Substitutions in a minibinder against a Burkholderia UspA domain protein

The target was a UspA domain protein from Burkholderia.

Target sequence: MYSLILTALDGSPSSEFAFNEAFMIASLAKASLLAISVVERAASPVDPGLPFAEVDTGRPGPQVVARALERARNICATYDVPCIARAVDSCGDGVAATIVRVAAEQGADLIVAGTRGTHGLHRHWLGSVAEQLMRTAGCPVLLVRLPAGLCGSTG

Starting binder sequence: MILRLRLKDGKIYLSVDGKEFEADTFREVMKIMKENKLKKEKGNLQLSDWDKEKGEIIFELPVKRQ

Predicted structure:
Amino acid sequence: MYSLILTALDGSPSSEFAFNEAFMIASLAKASLLAISVVERAASPVDPGLPFAEVDTGRPGPQVVARALERARNICATYDVPCIARAVDSCGDGVAATIVRVAAEQGADLIVAGTRGTHGLHRHWLGSVAEQLMRTAGCPVLLVRLPAGLCGSTG
Amino acid sequence: MILRLRLKDGKIYLSVDGKEFEADTFREVMKIMKENKLKKEKGNLQLSDWDKEKGEIIFELPVKRQ
Repeated sequence: MYSLILTALDGSPSSEFAFNEAFMIASLAKASLLAISVVERAASPVDPGLPFAEVDTGRPGPQVVARALERARNICATYDVPCIARAVDSCGDGVAATIVRVAAEQGADLIVAGTRGTHGLHRHWLGSVAEQLMRTAGCPVLLVRLPAGLCGSTG
Repeated sequence: MILRLRLKDGKIYLSVDGKEFEADTFREVMKIMKENKLKKEKGNLQLSDWDKEKGEIIFELPVKRQ
């Protein structure tokens, strides 16, 4: 009868810090880890051979997603933490809604998610995903802060 | 003995011998424990409470002196 911890990976430093924390908690709790990467497909049936190089701003490419998932699997296997790592289609929903759906379907007891640059500027950069998770998840959501040196000022 | 860890807004709060500490990660919690002569004991970290209105999560970790 055991705990399942869900975390989301998008290849960003924020998501990697969240994974590290989720991994630590899973190890300490003897829980299983479910690492997901939420993907959205911009399907274009246009015949002119439309390249997939149409603006990929703000979203990781398929290879970035694959590397993040494989890295998660390798770390968990090395330290004997039971782990499933997979990509999940958003199916037209937002990222947060997809995470909540998967957590409910898989019976996650905890969602671990990153947050970006929350303090120091007084404005809340609590990402819309993190805020929506806190509002809509059916289980606890643990937010993981980035270290101050990674607030994105050094581009 | 049981060390209670209160998690809120990305911070971890704990009290050892009446003194309060803050940490950003579980790794820092382990460091605080070591500095206060506590070590992990047999048993698992447990999620013991969730206060959705306050946004607080309570974990309990078995520890022992020295």

All structures and changes in binding described here were computed, not measured in the laboratory.

Trial 1. D24E, L45R and F59L, made together in the starting binder, were predicted to be very harmful, so that binder remained the template, the best design so far. Loop residue Asp24 had grazed target Glu21, and strand residue Phe59 had rested on target Ile25. Loop residue Leu45 had packed against target Leu28 and Ala29, with a backbone hydrogen bond to Leu28. The variant could not be placed reliably, though arginine seemed ill suited to that nonpolar patch.

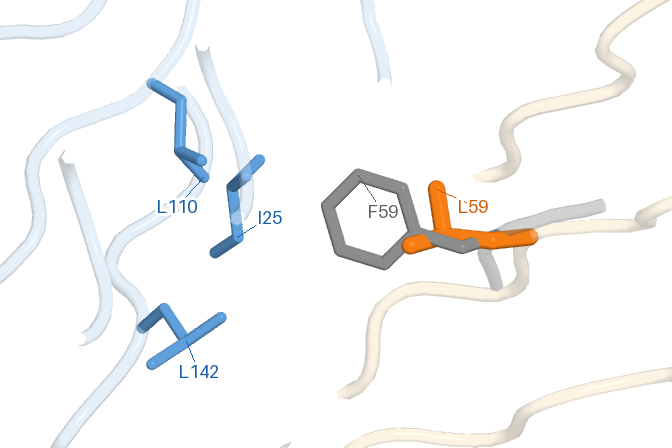
F59L overlaid on the earlier pose near target Ile25, Leu110 and Leu142, with the old side chain gray, the new one orange and target residues blue. Here and below, any dashes link polar atoms that lie close in one sampled model; only those that persist from model to model count as bonds in the text.

Trial 2. With D9Q, K40L and K52R, predicted binding was greatly reduced. Strand residue Lys40 had lain against target Leu28, while loop residues Asp9 and Lys52 only brushed the target, at Arg145 and at Met134, Arg135 and Ala137 respectively. No dependable pose emerged, and the substitutions could not be judged separately.

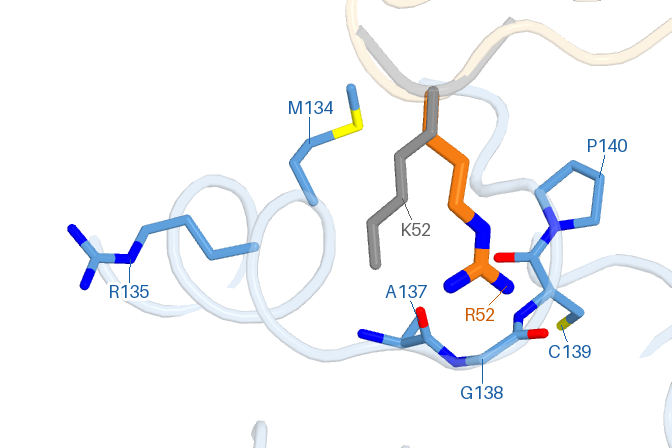
K52R overlaid on the earlier pose near target Met134, Arg135 and Ala137.

Trial 3. R27S gave a predicted loss. Arg27, in the binder's first helix, had made only marginal contact with target Met24, too little to explain why the variant's placement became uncertain.

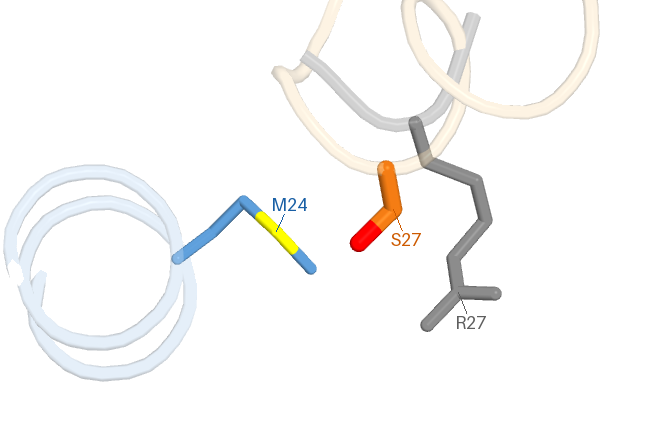
R27S beside target Met24.

Trial 4. The N44D variant was predicted to bind more weakly. Loop residue Asn44 had packed against target Ala29 and Lys30. Although aspartate might have been expected to suit a neighboring lysine, no reliable pose was found, suggesting that the neutral amide fitted better.

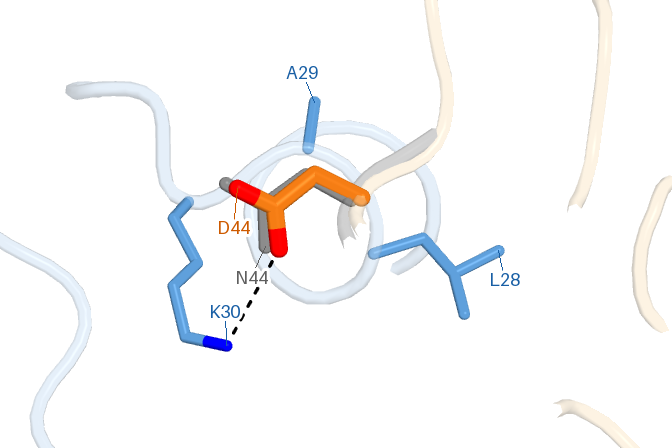
N44D near target Leu28, Ala29 and Lys30.

Trial 5. L7F was predicted to be helpful, and the variant became the template. Leucine and phenylalanine at this position in the first strand both packed against target Leu142. The larger aromatic side chain probably covered that hydrophobic residue more fully.

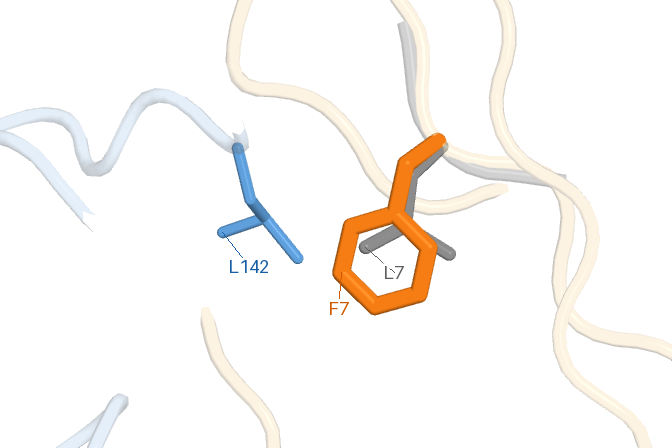
L7F beside target Leu142.

Trial 6. K11R, N44P and W50Y together came out far behind in the prediction. Strand residue Lys11 had grazed target Arg145, Asn44 had met target Ala29 and Lys30, and strand residue Trp50 had covered target Cys139 and Pro140. The variant had no trustworthy pose. Proline may have constrained the loop, or tyrosine may have offered too little surface.

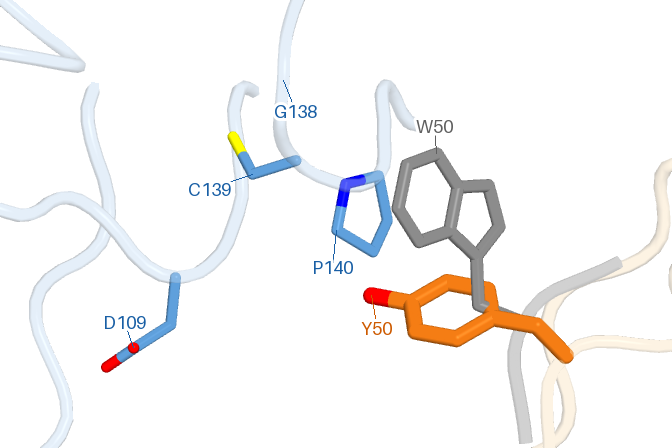
W50Y overlaid on the earlier pose near target Gly138, Cys139 and Pro140.

Trial 7. R65K reduced predicted binding. Neither side chain, near the binder's C-terminus, made lasting contact with the target, and the positive charge was preserved. The contacts did not explain the loss.

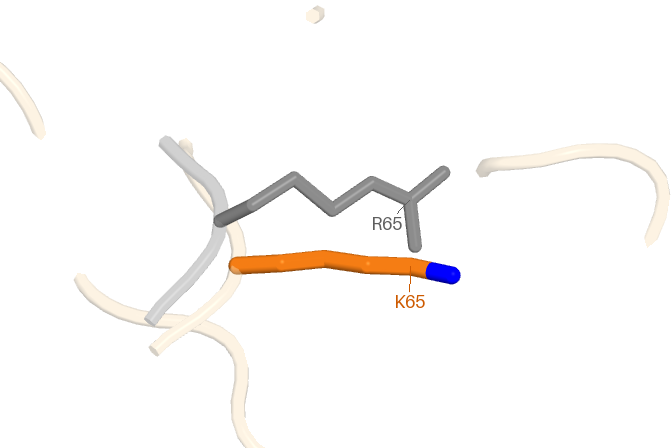
R65K, with no target residue close enough to be drawn.

Trial 8. I58T left predicted binding essentially unchanged, and the template was retained. Although its strand neighbors Ile57 and Phe59 belonged to the interface, position 58 had no persistent target contact with either side chain, which probably explained its tolerance.

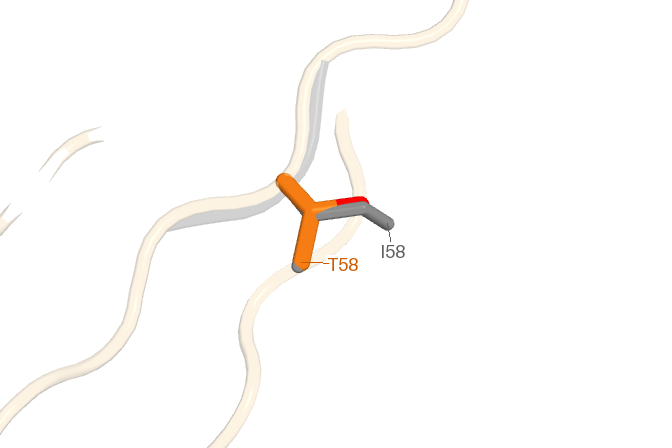
I58T, with no target residue within drawing range.

Trial 9. G10F, R27S and R65K together produced a large predicted gain, and all were carried into the new template. Loop residue Gly10 had only skimmed target Leu143 and Arg145, whereas Phe10 packed against both and against Thr115. Ser27 lightly touched target Glu21 and Met24, and Lys65 had no stable contact. Binder Asp9 lost a backbone hydrogen bond to target Arg145, and binder Phe26 lost contact with target Leu28. A ring replacing glycine plausibly buried more surface, and the other substitutions had each been predicted harmful on earlier templates, but G10F was never tested alone.

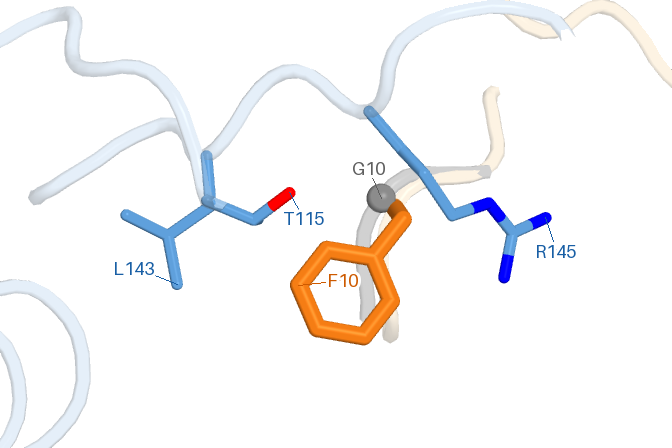
G10F with target Thr115, Leu143 and Arg145.

Trial 10. L47P was predicted to be strongly harmful. Strand residue Leu47 had packed against target Leu110 and Pro140, but proline met Met1 and Tyr2 instead. Binder Phe59 also reached target Tyr2, and binder Lys52 gained a hydrogen bond to the backbone of target Arg135. Proline lacks a backbone NH and may have distorted the strand, shifting the interface while giving up leucine's hydrophobic fit.

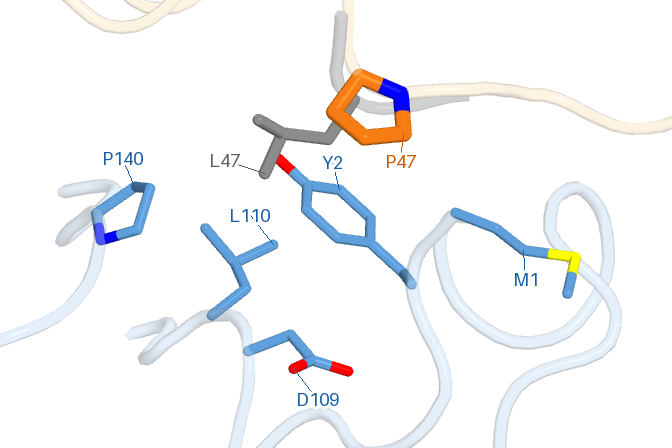
L47P with target Met1, Tyr2, Leu110 and Pro140.

Trial 11. The N44F variant was predicted to bind much more weakly. Phenylalanine kept asparagine's contacts with target Ala29 and Lys30. Binder Ser27 now packed against target Met24, and binder Lys11 no longer lay near the like charge of target Arg145. These changes did not account for the loss, although with N44D it suggested that this loop favored a small, neutral polar residue.

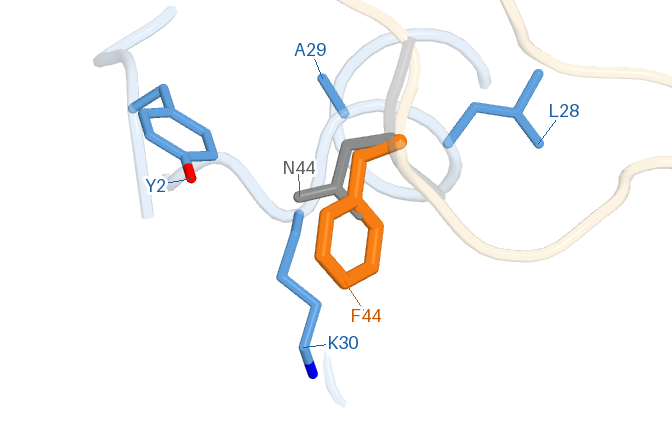
N44F near target Leu28, Ala29 and Lys30.

Trial 12. Combining F26A, N44V and F59E caused a large predicted loss. Helix residue Phe26 had packed against target Ile25 and formed a backbone hydrogen bond to Glu21, while Phe59 had covered target Leu110 and Leu142. No pose was modelled with confidence. Removing both rings, introducing a charge beside two leucines and replacing Asn44 next to target Ala29 could each have contributed.

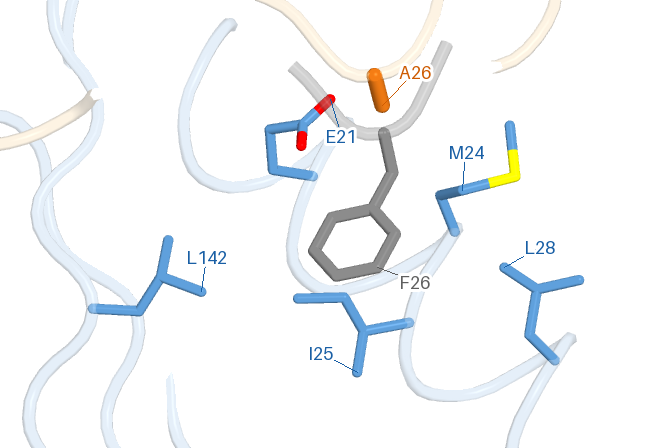
F26A overlaid on the earlier pose near target Glu21, Ile25 and Leu28.

Trial 13. I58T, made on the newer template, was again predicted to be harmless but was not adopted. Neither isoleucine nor threonine engaged the target steadily, consistent with a position outside the interface.

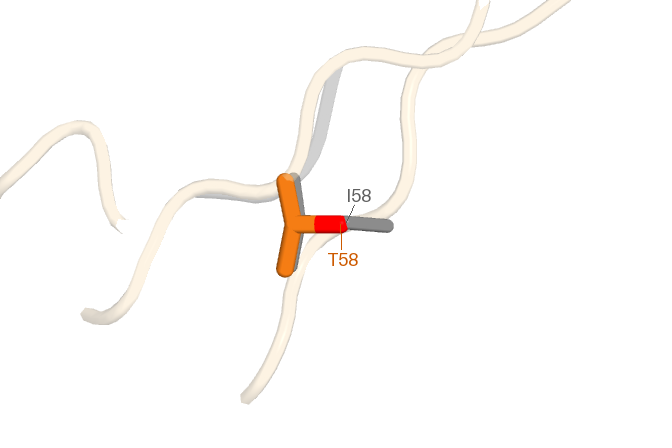
I58T, with no target residue near enough to appear.

Trial 14. W50M sharply reduced predicted binding. Tryptophan had spanned target Gly138, Cys139 and Pro140, whereas methionine reached only Pro140. Hydrophobicity alone was apparently insufficient, and the broad, flat indole probably matched this target loop better than a narrow, flexible chain.

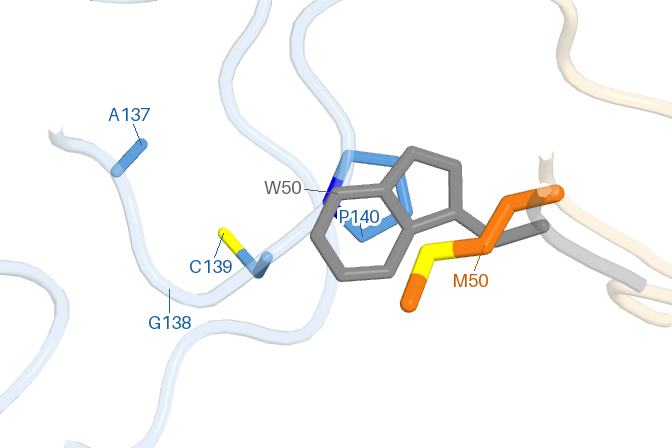
W50M with target Gly138, Cys139 and Pro140.

Trial 15. T25N came out behind in the prediction. Both side chains at this loop position packed against target Phe17 and Glu21, and binder Phe10 gained a contact with target Leu126. The contacts offered no clear cause, though threonine's compact, branched shape may have fitted better just ahead of the binder's helix.

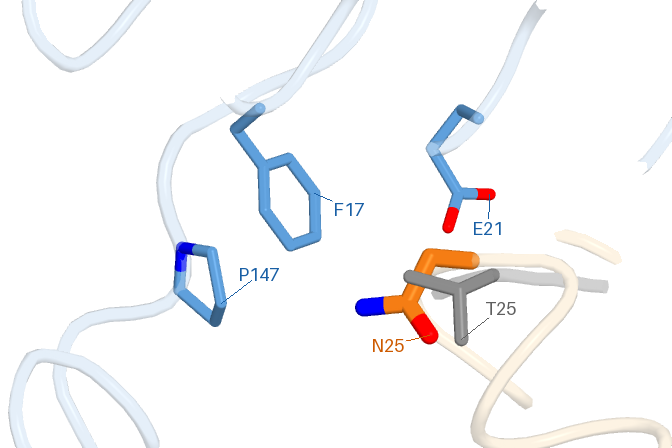
T25N beside target Phe17 and Glu21.

Trial 16. T25L, S27H and W50E were jointly predicted to be very harmful. Leu25 retained the contacts with target Phe17 and Glu21, His27 remained peripheral, and binder Lys11 was no longer close to target Arg145. Glu50 kept none of tryptophan's packing on target Gly138, Cys139 and Pro140. That loss agreed with the W50M result, but its share of the effect was not isolated.

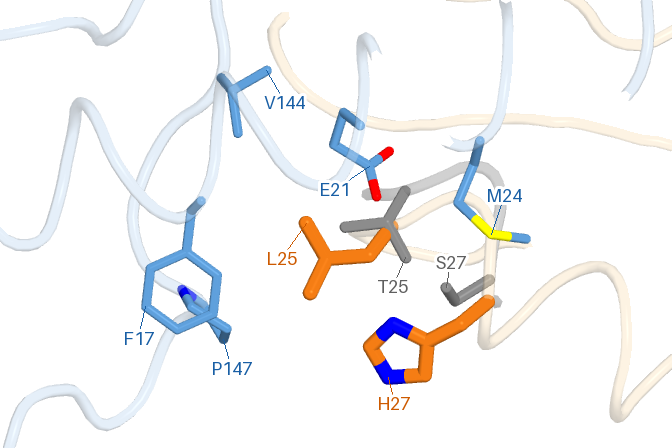
T25L and S27H near target Phe17, Glu21 and Met24.

Trial 17. With F10M, F26L and L45N, the binder was predicted to bind far more weakly. Phe10 had packed against target Thr115, Leu143 and Arg145, Phe26 against target Ile25, and Leu45 against target Leu28 and Ala29. The variant's position was unresolved. Losing two aromatic rings and making a hydrophobic contact polar may have weakened several patches at once.

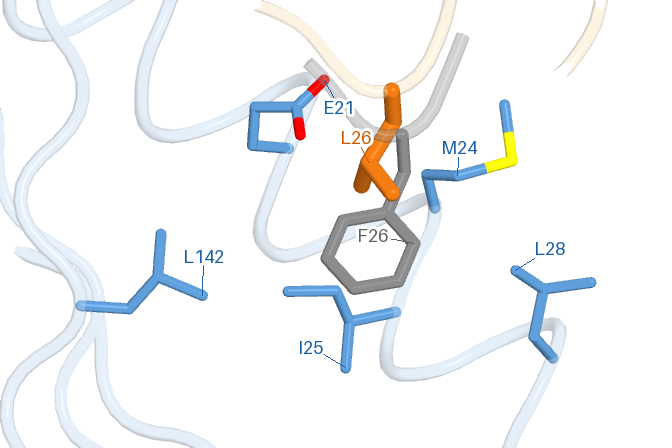
F26L overlaid on the earlier pose near target Glu21, Ile25 and Leu28.

The best design came from trial 9 and carried L7F, G10F, R27S and R65K. Its interface was modelled with confidence, and its predicted binding was greatly improved over the start.

Final binder sequence: MILRLRFKDFKIYLSVDGKEFEADTFSEVMKIMKENKLKKEKGNLQLSDWDKEKGEIIFELPVKKQ

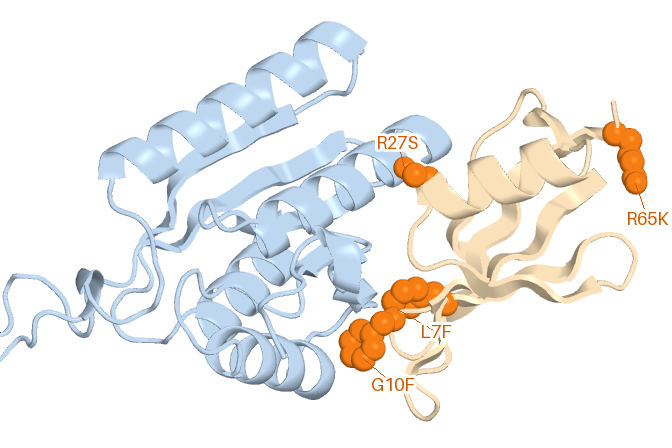
The final complex, with the target pale blue, the binder pale orange and side chains differing from the start as orange spheres.

Overall, the predictions favored broad hydrophobic coverage of the target's Gly138 to Arg145 segment. Single substitutions supported phenylalanine at binder position 7, on target Leu142 and Leu143, tryptophan at 50, across Gly138 to Pro140, and leucine at 47, on Leu110 and Pro140. Binder Phe10, Ile57 and Phe59 extended this coverage, though their individual contributions were not established.

Along the target's helical stretch from Phe17 to Ala29, the predictions favored threonine at binder position 25 and asparagine at 44. Binder Phe26 and Leu45 supplied nonpolar packing and backbone hydrogen bonds, and Lys40 rested on target Leu28, but these three were changed only in combinations. Position 58 tolerated threonine. The predictions argued against proline at 47, a narrower side chain at 50, and an acidic or bulky residue at 44. Less directly, they also disfavored charged or polar replacements at the hydrophobic positions 45, 50 and 59.